# Substitutions in a minibinder against the microsporidian V-type ATPase F subunit

The binder covers a largely hydrophobic surface of the V-type ATPase F subunit from Microsporidia, made up of several β-strands and the loops and helices beside them. All structures and effects on binding described here are computed predictions, and none has been measured.

Target sequence: MKERTLVGLIADEGMVKGFQMTGLVFDKKNPNFHMVTPTTSDEQLEQLFEELVVRPDIAIVFVGDFVAERIKTSMGRWRALVPTVLAIPTKTGCH

Starting binder, 83 residues: EILLFKRSDDNASIEIYAEDNTLTIDVELKSGGKRKSKSFDITLNDDGSYTQTDEDPSITLDGNTVYAYAKDGIPYLQFENDN

Folding the sequences together gives this model.
Amino acid sequence: MKERTLVGLIADEGMVKGFQMTGLVFDKKNPNFHMVTPTTSDEQLEQLFEELVVRPDIAIVFVGDFVAERIKTSMGRWRALVPTVLAIPTKTGCH
Amino acid sequence: EILLFKRSDDNASIEIYAEDNTLTIDVELKSGGKRKSKSFDITLNDDGSYTQTDEDPSITLDGNTVYAYAKDGIPYLQFENDN
Repeated sequence: MKERTLVGLIADEGMVKGFQMTGLVFDKKNPNFHMVTPTTSDEQLEQLFEELVVRPDIAIVFVGDFVAERIKTSMGRWRALVPTVLAIPTKTGCH
Repeated sequence: EILLFKRSDDNASIEIYAEDNTLTIDVELKSGGKRKSKSFDITLNDDGSYTQTDEDPSITLDGNTVYAYAKDGIPYLQFENDN
């Protein structure tokens, strides 16, 4: 290490806003939080993912579950444990 | 062992570590002076998929539940609460 202190996020508006409220650091110059919608293309989702996982300052990347389903192949191709990529289900989880 | 993520507040503490091919997720839930902790291990396989063998990959305290599991090769961290 190097110190990996940032958290990456690709998720819908609600989840991004929720993460911002936890006091996690986000960088406006080189954004680590990306708000996306169901209309965001698979190509753009994959680009955002690849930009985050190659960053040396990110320890972990969280992706919303709809994002994970759409970039599942790219996530499976990422074979390094660090940064780790974790899916976060929406609030409508299995209750 | 590499610390990937650490957050805590009045209700929960979460730490995530990477070592070898394993993610370890340490969760502590706190409620009204009560505390409950569980550690979850999720393994990264050579083909890039994640697996976990824990039959009940969750921890619950007073309506707050955290799940940490692998599904279809994808690792998940899910939070549920009644508030």

In the starting model, binder strand 8 pairs with a target strand through backbone hydrogen bonds from Pro75 and Leu77 to the target's Ala87. On binder strand 1, Phe5 lies among the target's Val7, Leu24, Ile60 and Phe62, while Leu4 meets the target's Ala59 and Val82. The binder's Ala18, Leu23 and Leu44 gather around Leu81 in a target loop.

Each round makes substitutions in the running best, initially the starting binder, and is compared with it.

## Round 1: Tyr76Arg

Tyr76Arg, in binder strand 8, leaves predicted binding essentially unchanged. The tyrosine rests against the target's Ala87 and Pro89, whereas the arginine forms a salt bridge with the target's Glu69. Binder Ile74 also gains contact with target Met75. The new interactions may roughly offset the lost ring packing. The substitution is not kept.

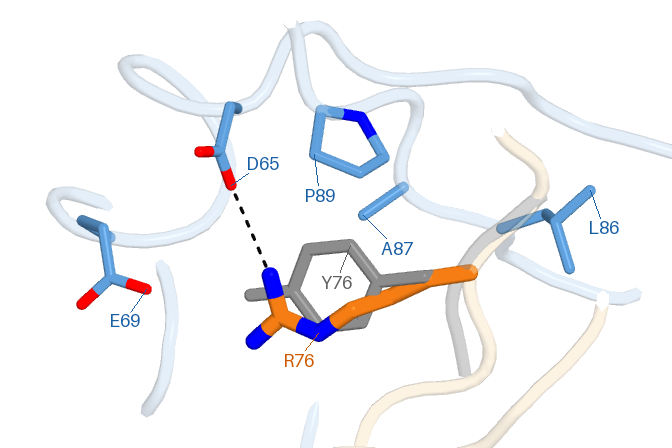
Tyr76Arg near target Asp65, Glu69, Leu86, Ala87 and Pro89, with the old side chain gray, the new one orange and target residues blue. Each close-up shows one of several predicted models, with close polar atoms joined by dashes; only those that persist from model to model count as bonds in the text.

## Round 2: Arg7Met and Pro75Val

With Arg7Met in strand 1 and Pro75Val in strand 8, predicted binding stays about the same. Binder residue 7 shifts its contact from the target's Leu24 to Thr22. Valine, compact and nonpolar like proline, preserves the contact with target Leu86 and the backbone bond to Ala87. Elsewhere, binder Asp47 bonds through the backbone to target Arg79, and Ile74 reaches target Met75. Neither substitution is carried forward.

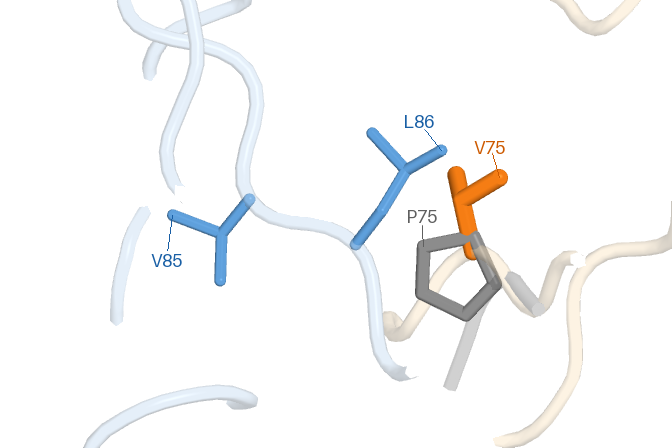
Pro75Val beside the target's Val85 and Leu86.

## Round 3: Tyr69Val and Leu77Trp

Tyr69Val in strand 7 and Leu77Trp in strand 8 make the modelled interface deteriorate sharply, and both are discarded. The variant cannot be placed reliably on the target. Beforehand, Tyr69 only grazes the target's Pro89, while Leu77 lies against target Leu86 and bonds to the Ala87 backbone. A bulky indole could disrupt that strand pairing, although the loss of Tyr69 may also contribute.

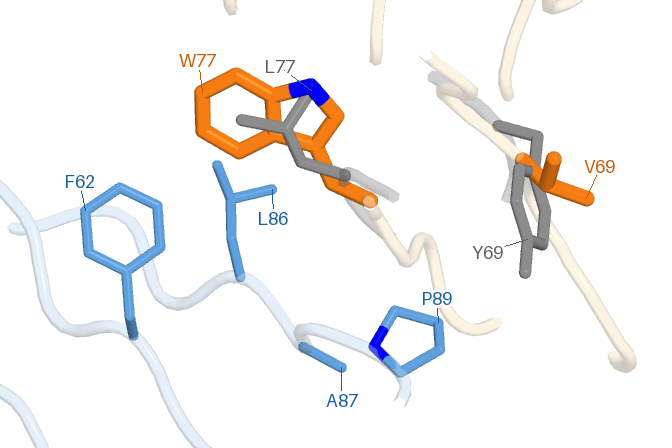
Leu77Trp and Tyr69Val, laid onto the earlier design's pose, with target Phe62, Leu86, Ala87 and Pro89.

## Round 4: Phe5Ser and Tyr76Val

Predicted binding is reduced by Phe5Ser with Tyr76Val, so the pair is dropped. The new binding position is uncertain. A small, polar serine probably cannot replace the phenyl ring among the target's Val7, Leu24, Ile60 and Phe62, and valine offers less surface to target Ala87 and Pro89. Since position 76 tolerates arginine, Phe5Ser is the stronger suspect, but it is not tested alone.

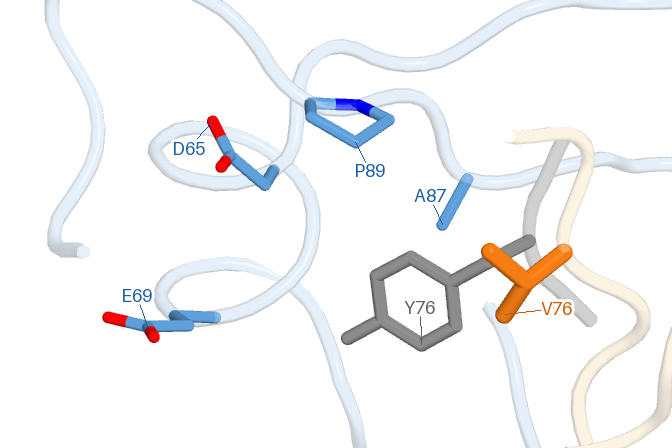
Tyr76Val with the target's Asp65, Glu69, Ala87 and Pro89.

## Round 5: Leu23Ala and Tyr50Glu

The modelled interface deteriorates with Leu23Ala in strand 3 and Tyr50Glu in strand 5, and neither is kept. No dependable arrangement of the complex emerges. In the running best, Leu23 contacts the target's Leu81 and Thr84, and Tyr50 lightly brushes those residues and Ala80. Shortening the leucine and bringing a charge near this mostly nonpolar patch are both plausible causes.

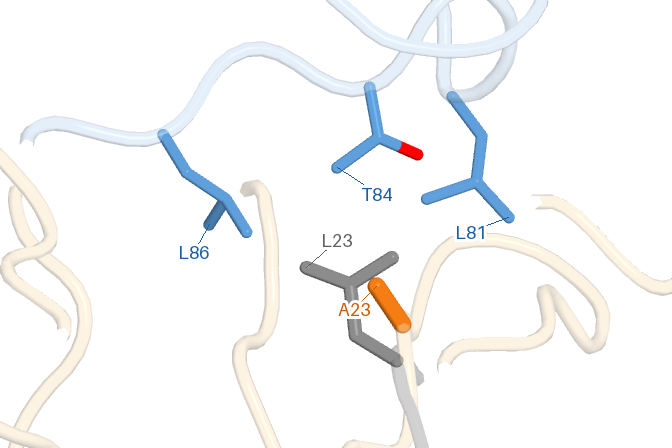
Leu23Ala beside the target's Leu81, Thr84 and Leu86.

## Round 6: Tyr67Leu and Glu80Gln

Tyr67Leu in strand 7 and Glu80Gln in strand 8 have no appreciable effect on predicted binding. Neither position touches the target consistently, before or after, which may explain why losing a ring and a charge matters so little. The running best stays as it is.

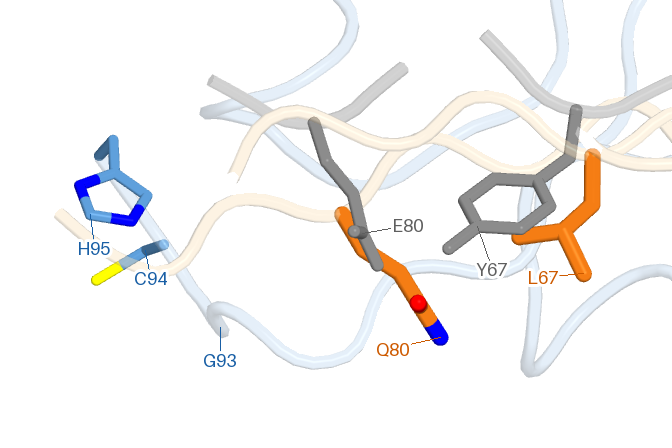
Glu80Gln and Tyr67Leu with the target's Gly93, Cys94 and His95.

## Round 7: Glu19Arg and Gln78Lys

Predicted binding holds level with Glu19Arg in strand 2 and Gln78Lys in strand 8. Binder residue 19 remains at the fringe of the target's Leu81, lysine keeps the glutamine's contact with target Pro89, and binder Tyr50 settles against Leu81. Neither new positive charge finds a salt-bridge partner on the target. The pair is set aside.

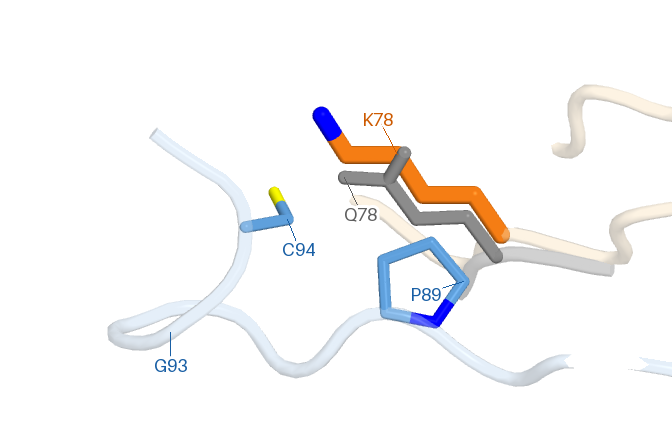
Gln78Lys near the target's Pro89, Gly93 and Cys94.

## Round 8: Gln78Glu and Asn81Asp

With Gln78Glu and Asn81Asp, both in strand 8, the modelled interface improves. Glutamate retains the contact with the target's Pro89 and adds a salt bridge to its Lys91, which neither glutamine nor lysine can form. Binder residue 81 has no lasting target contact in either form. The salt bridge is a reasonable explanation, though its effect is not isolated. Both substitutions enter the running best.

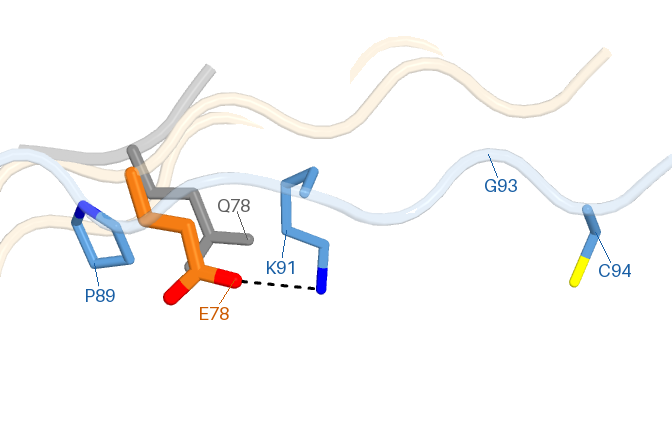
Gln78Glu with the target's Pro89, Lys91, Gly93 and Cys94.

## Round 9: Leu4Trp

Leu4Trp, in strand 1, greatly reduces predicted binding and is rejected. Leucine fits against the target's Ala59 and Val82, but with tryptophan the binder has no well-defined placement. As this is the only substitution, the loss belongs to position 4. The site probably suits a medium-sized aliphatic group and lacks room for a rigid double ring.

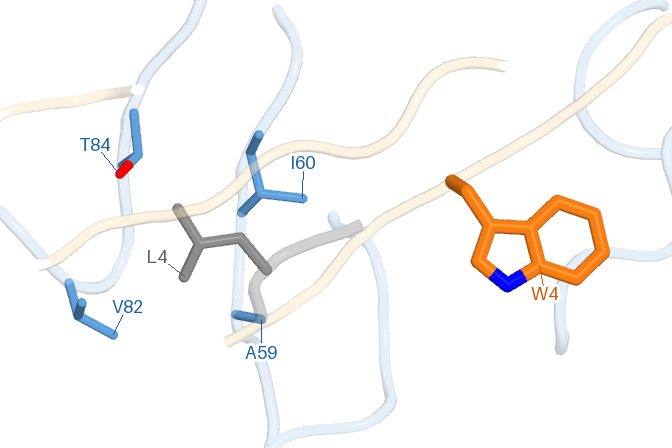
Leu4Trp, laid onto the earlier design's pose, with target Ala59, Ile60, Val82 and Thr84.

## Round 10: Leu77Phe and Glu78His

Leu77Phe and Glu78His, neighbors in strand 8, together reduce predicted binding. Phenylalanine keeps the backbone bond to the target's Ala87 but loses the leucine's contact with Leu86. Histidine still meets target Pro89, without the salt bridge to Lys91. Either loss could account for the result, and the running best retains Leu77 and Glu78.

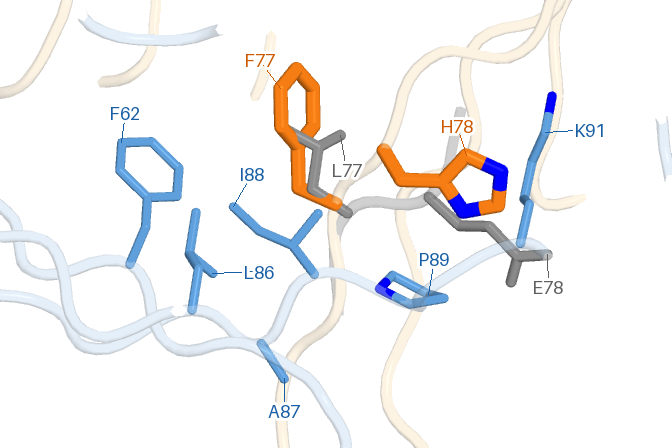
Leu77Phe and Glu78His with the target's Phe62, Leu86, Ala87, Ile88, Pro89 and Lys91.

## Round 11: Ile16Val and Phe79Tyr

After Ile16Val in strand 2 and Phe79Tyr in strand 8, predicted binding is practically unchanged. The shorter valine loosens the isoleucine's contact with the target's Ile60. Tyrosine just reaches target Cys94, where phenylalanine makes no persistent contact. Both differences appear minor, and neither substitution is adopted.

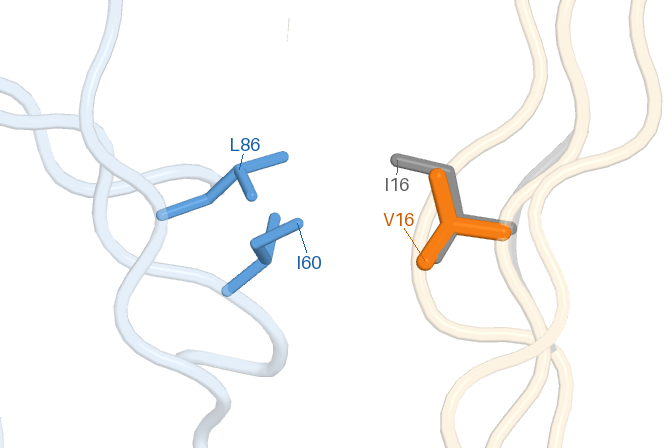
Ile16Val beside the target's Ile60 and Leu86.

## Round 12: Asp46Asn

Asp46Asn, in a binder loop, makes no clear difference to predicted binding. The backbone hydrogen bond between Asp46 and the target's Arg79 gives way to a marginal contact, suggesting that neither this bond nor the negative charge contributes much. Aspartate stays in the running best.

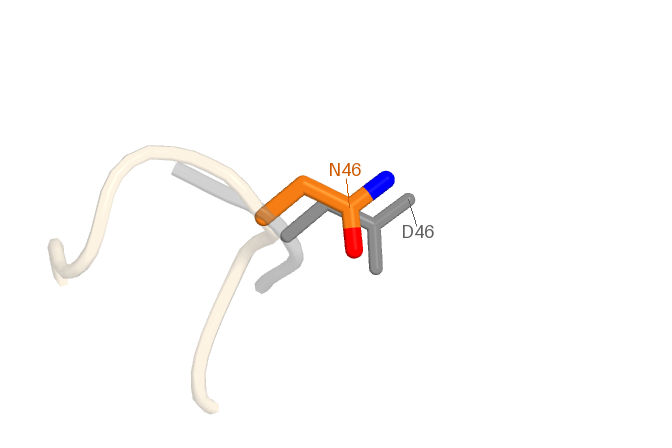
Asp46Asn, with no target residue close enough to be drawn.

## Round 13: Pro75Asp

The modelled interface deteriorates severely with Pro75Asp, which is discarded. Proline lies against the target's Leu86 and bonds to the Ala87 backbone, while the aspartate variant yields no trustworthy complex. Valine is tolerated here, so losing the proline ring is unlikely to be the cause. More probably, the short side chain holds a carboxylate against a nonpolar surface, and aspartate's poor strand propensity may add to the cost.

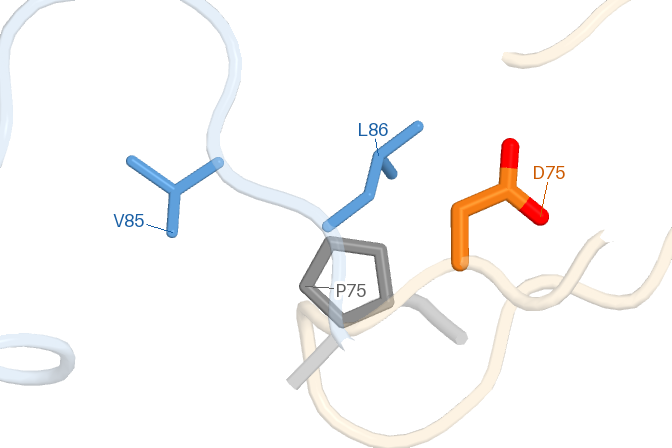
Pro75Asp beside the target's Val85 and Leu86.

## Round 14: Ala18Phe and Glu80Gln

Ala18Phe in strand 2, combined with Glu80Gln, leaves predicted binding much reduced, and the pair is not kept. The binder's location on the target becomes uncertain. In the running best, Ala18 sits against the target's Leu81, while Glu80 has no regular partner. Because Glu80Gln is tolerated in round 6, crowding of Leu81 by the phenyl ring is the likelier explanation.

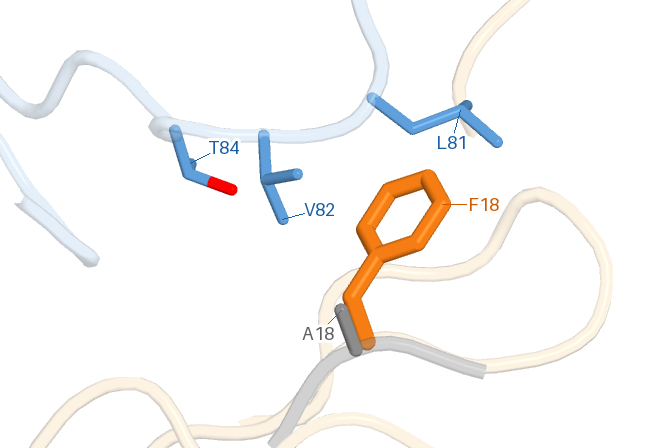
Ala18Phe with the target's Leu81, Val82 and Thr84.

## Round 15: Ile2Met and Pro75Lys

Predicted binding is improved by Ile2Met in strand 1 together with Pro75Lys, and both are carried forward. Binder residue 2 only skims the target's Val82 in either form. Lysine preserves the interactions with target Leu86 and Ala87 and adds a hydrogen bond to the Val85 backbone. Binder Leu4 gains contact with target Thr84, while Leu23 loses target Leu81.

Unlike aspartate, lysine has a long hydrocarbon stem that can cover Leu86 while holding its charge farther out. This may explain the gain, although the methionine could share in it.

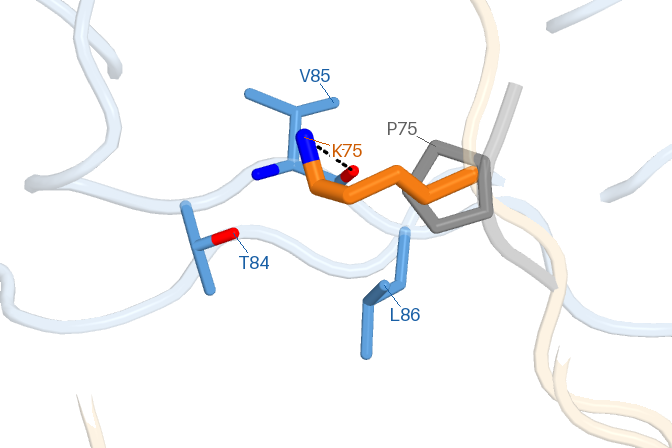
Pro75Lys with the target's Thr84, Val85 and Leu86.

## Round 16: Glu1Ser

Glu1Ser removes an acidic side chain from the binder's N-terminus, and the modelled interface improves. Neither glutamate nor serine makes sustained contact with the target, so the contacts do not explain the result. Serine joins the running best.

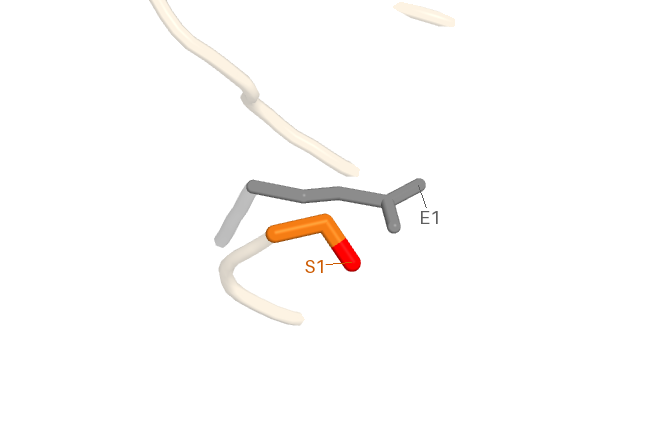
Glu1Ser, with no target residue near enough to be drawn.

## Round 17: Asp20Ala and Leu61Tyr

With Asp20Ala in a loop and Leu61Tyr in strand 6, predicted binding is improved, and both are kept. Binder residue 20 remains at the edge of the target's Leu81, and residue 61 has no stable target contact before or after. Binder Met2 now rests against target Val82. Removing a charge near Leu81 may help, but the contacts offer only a partial explanation and cannot separate the substitutions.

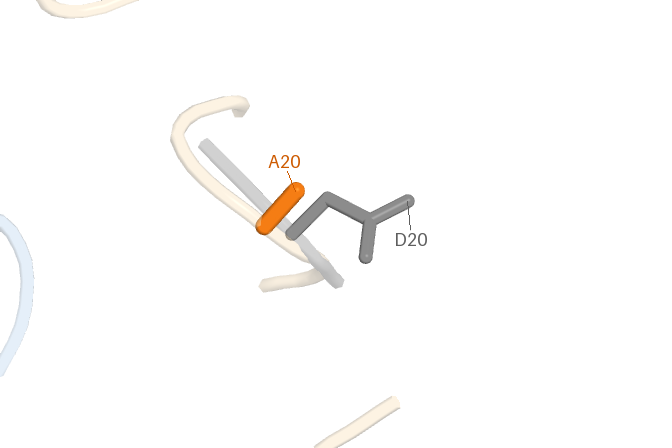
Asp20Ala, with no target residue close enough to be drawn.

## The final design

The design from round 17 is the best overall. It carries Glu1Ser, Ile2Met, Asp20Ala, Leu61Tyr, Pro75Lys, Gln78Glu and Asn81Asp. Its interface is modelled with confidence, and its predicted binding is greatly improved over the start.

Final sequence: SMLLFKRSDDNASIEIYAEANTLTIDVELKSGGKRKSKSFDITLNDDGSYTQTDEDPSITYDGNTVYAYAKDGIKYLEFEDDN

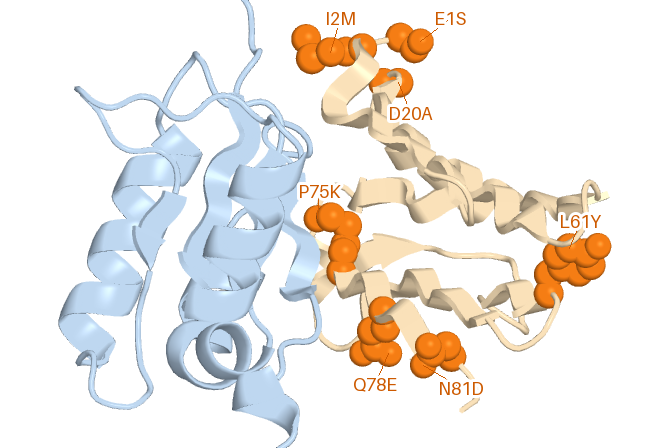
The final complex, with the target pale blue, the binder pale orange and side chains that differ from the start as orange spheres.

## What the target wants from a binder

The predictions favor a binder strand paired with the target at Ala87, with nonpolar contact to its Leu86. At binder position 75, proline and valine serve, and lysine, which also bonds to the target's Val85 backbone, appears in the best design. Leucine is preferred at 77, while 76 accepts tyrosine or arginine. Glutamate at 78 contacts target Pro89 and accompanies a predicted gain, though its salt bridge to Lys91 is not evident in the final model.

The remaining favored contacts are mostly hydrophobic and appear sensitive to size. Binder Phe5 covers the target's Val7, Leu24, Ile60 and Phe62, and Leu4 fits against its Ala59, Val82 and Thr84. The binder's small Ala18 and aliphatic Leu44 meet target Leu81, with Leu23 against target Thr84.

The clearest predicted liabilities in the binder are tryptophan at 4 and aspartate at 75. Paired substitutions also argue, less directly, against aromatic rings at 18 and 77, small side chains at 5 and 23, and glutamate at 50.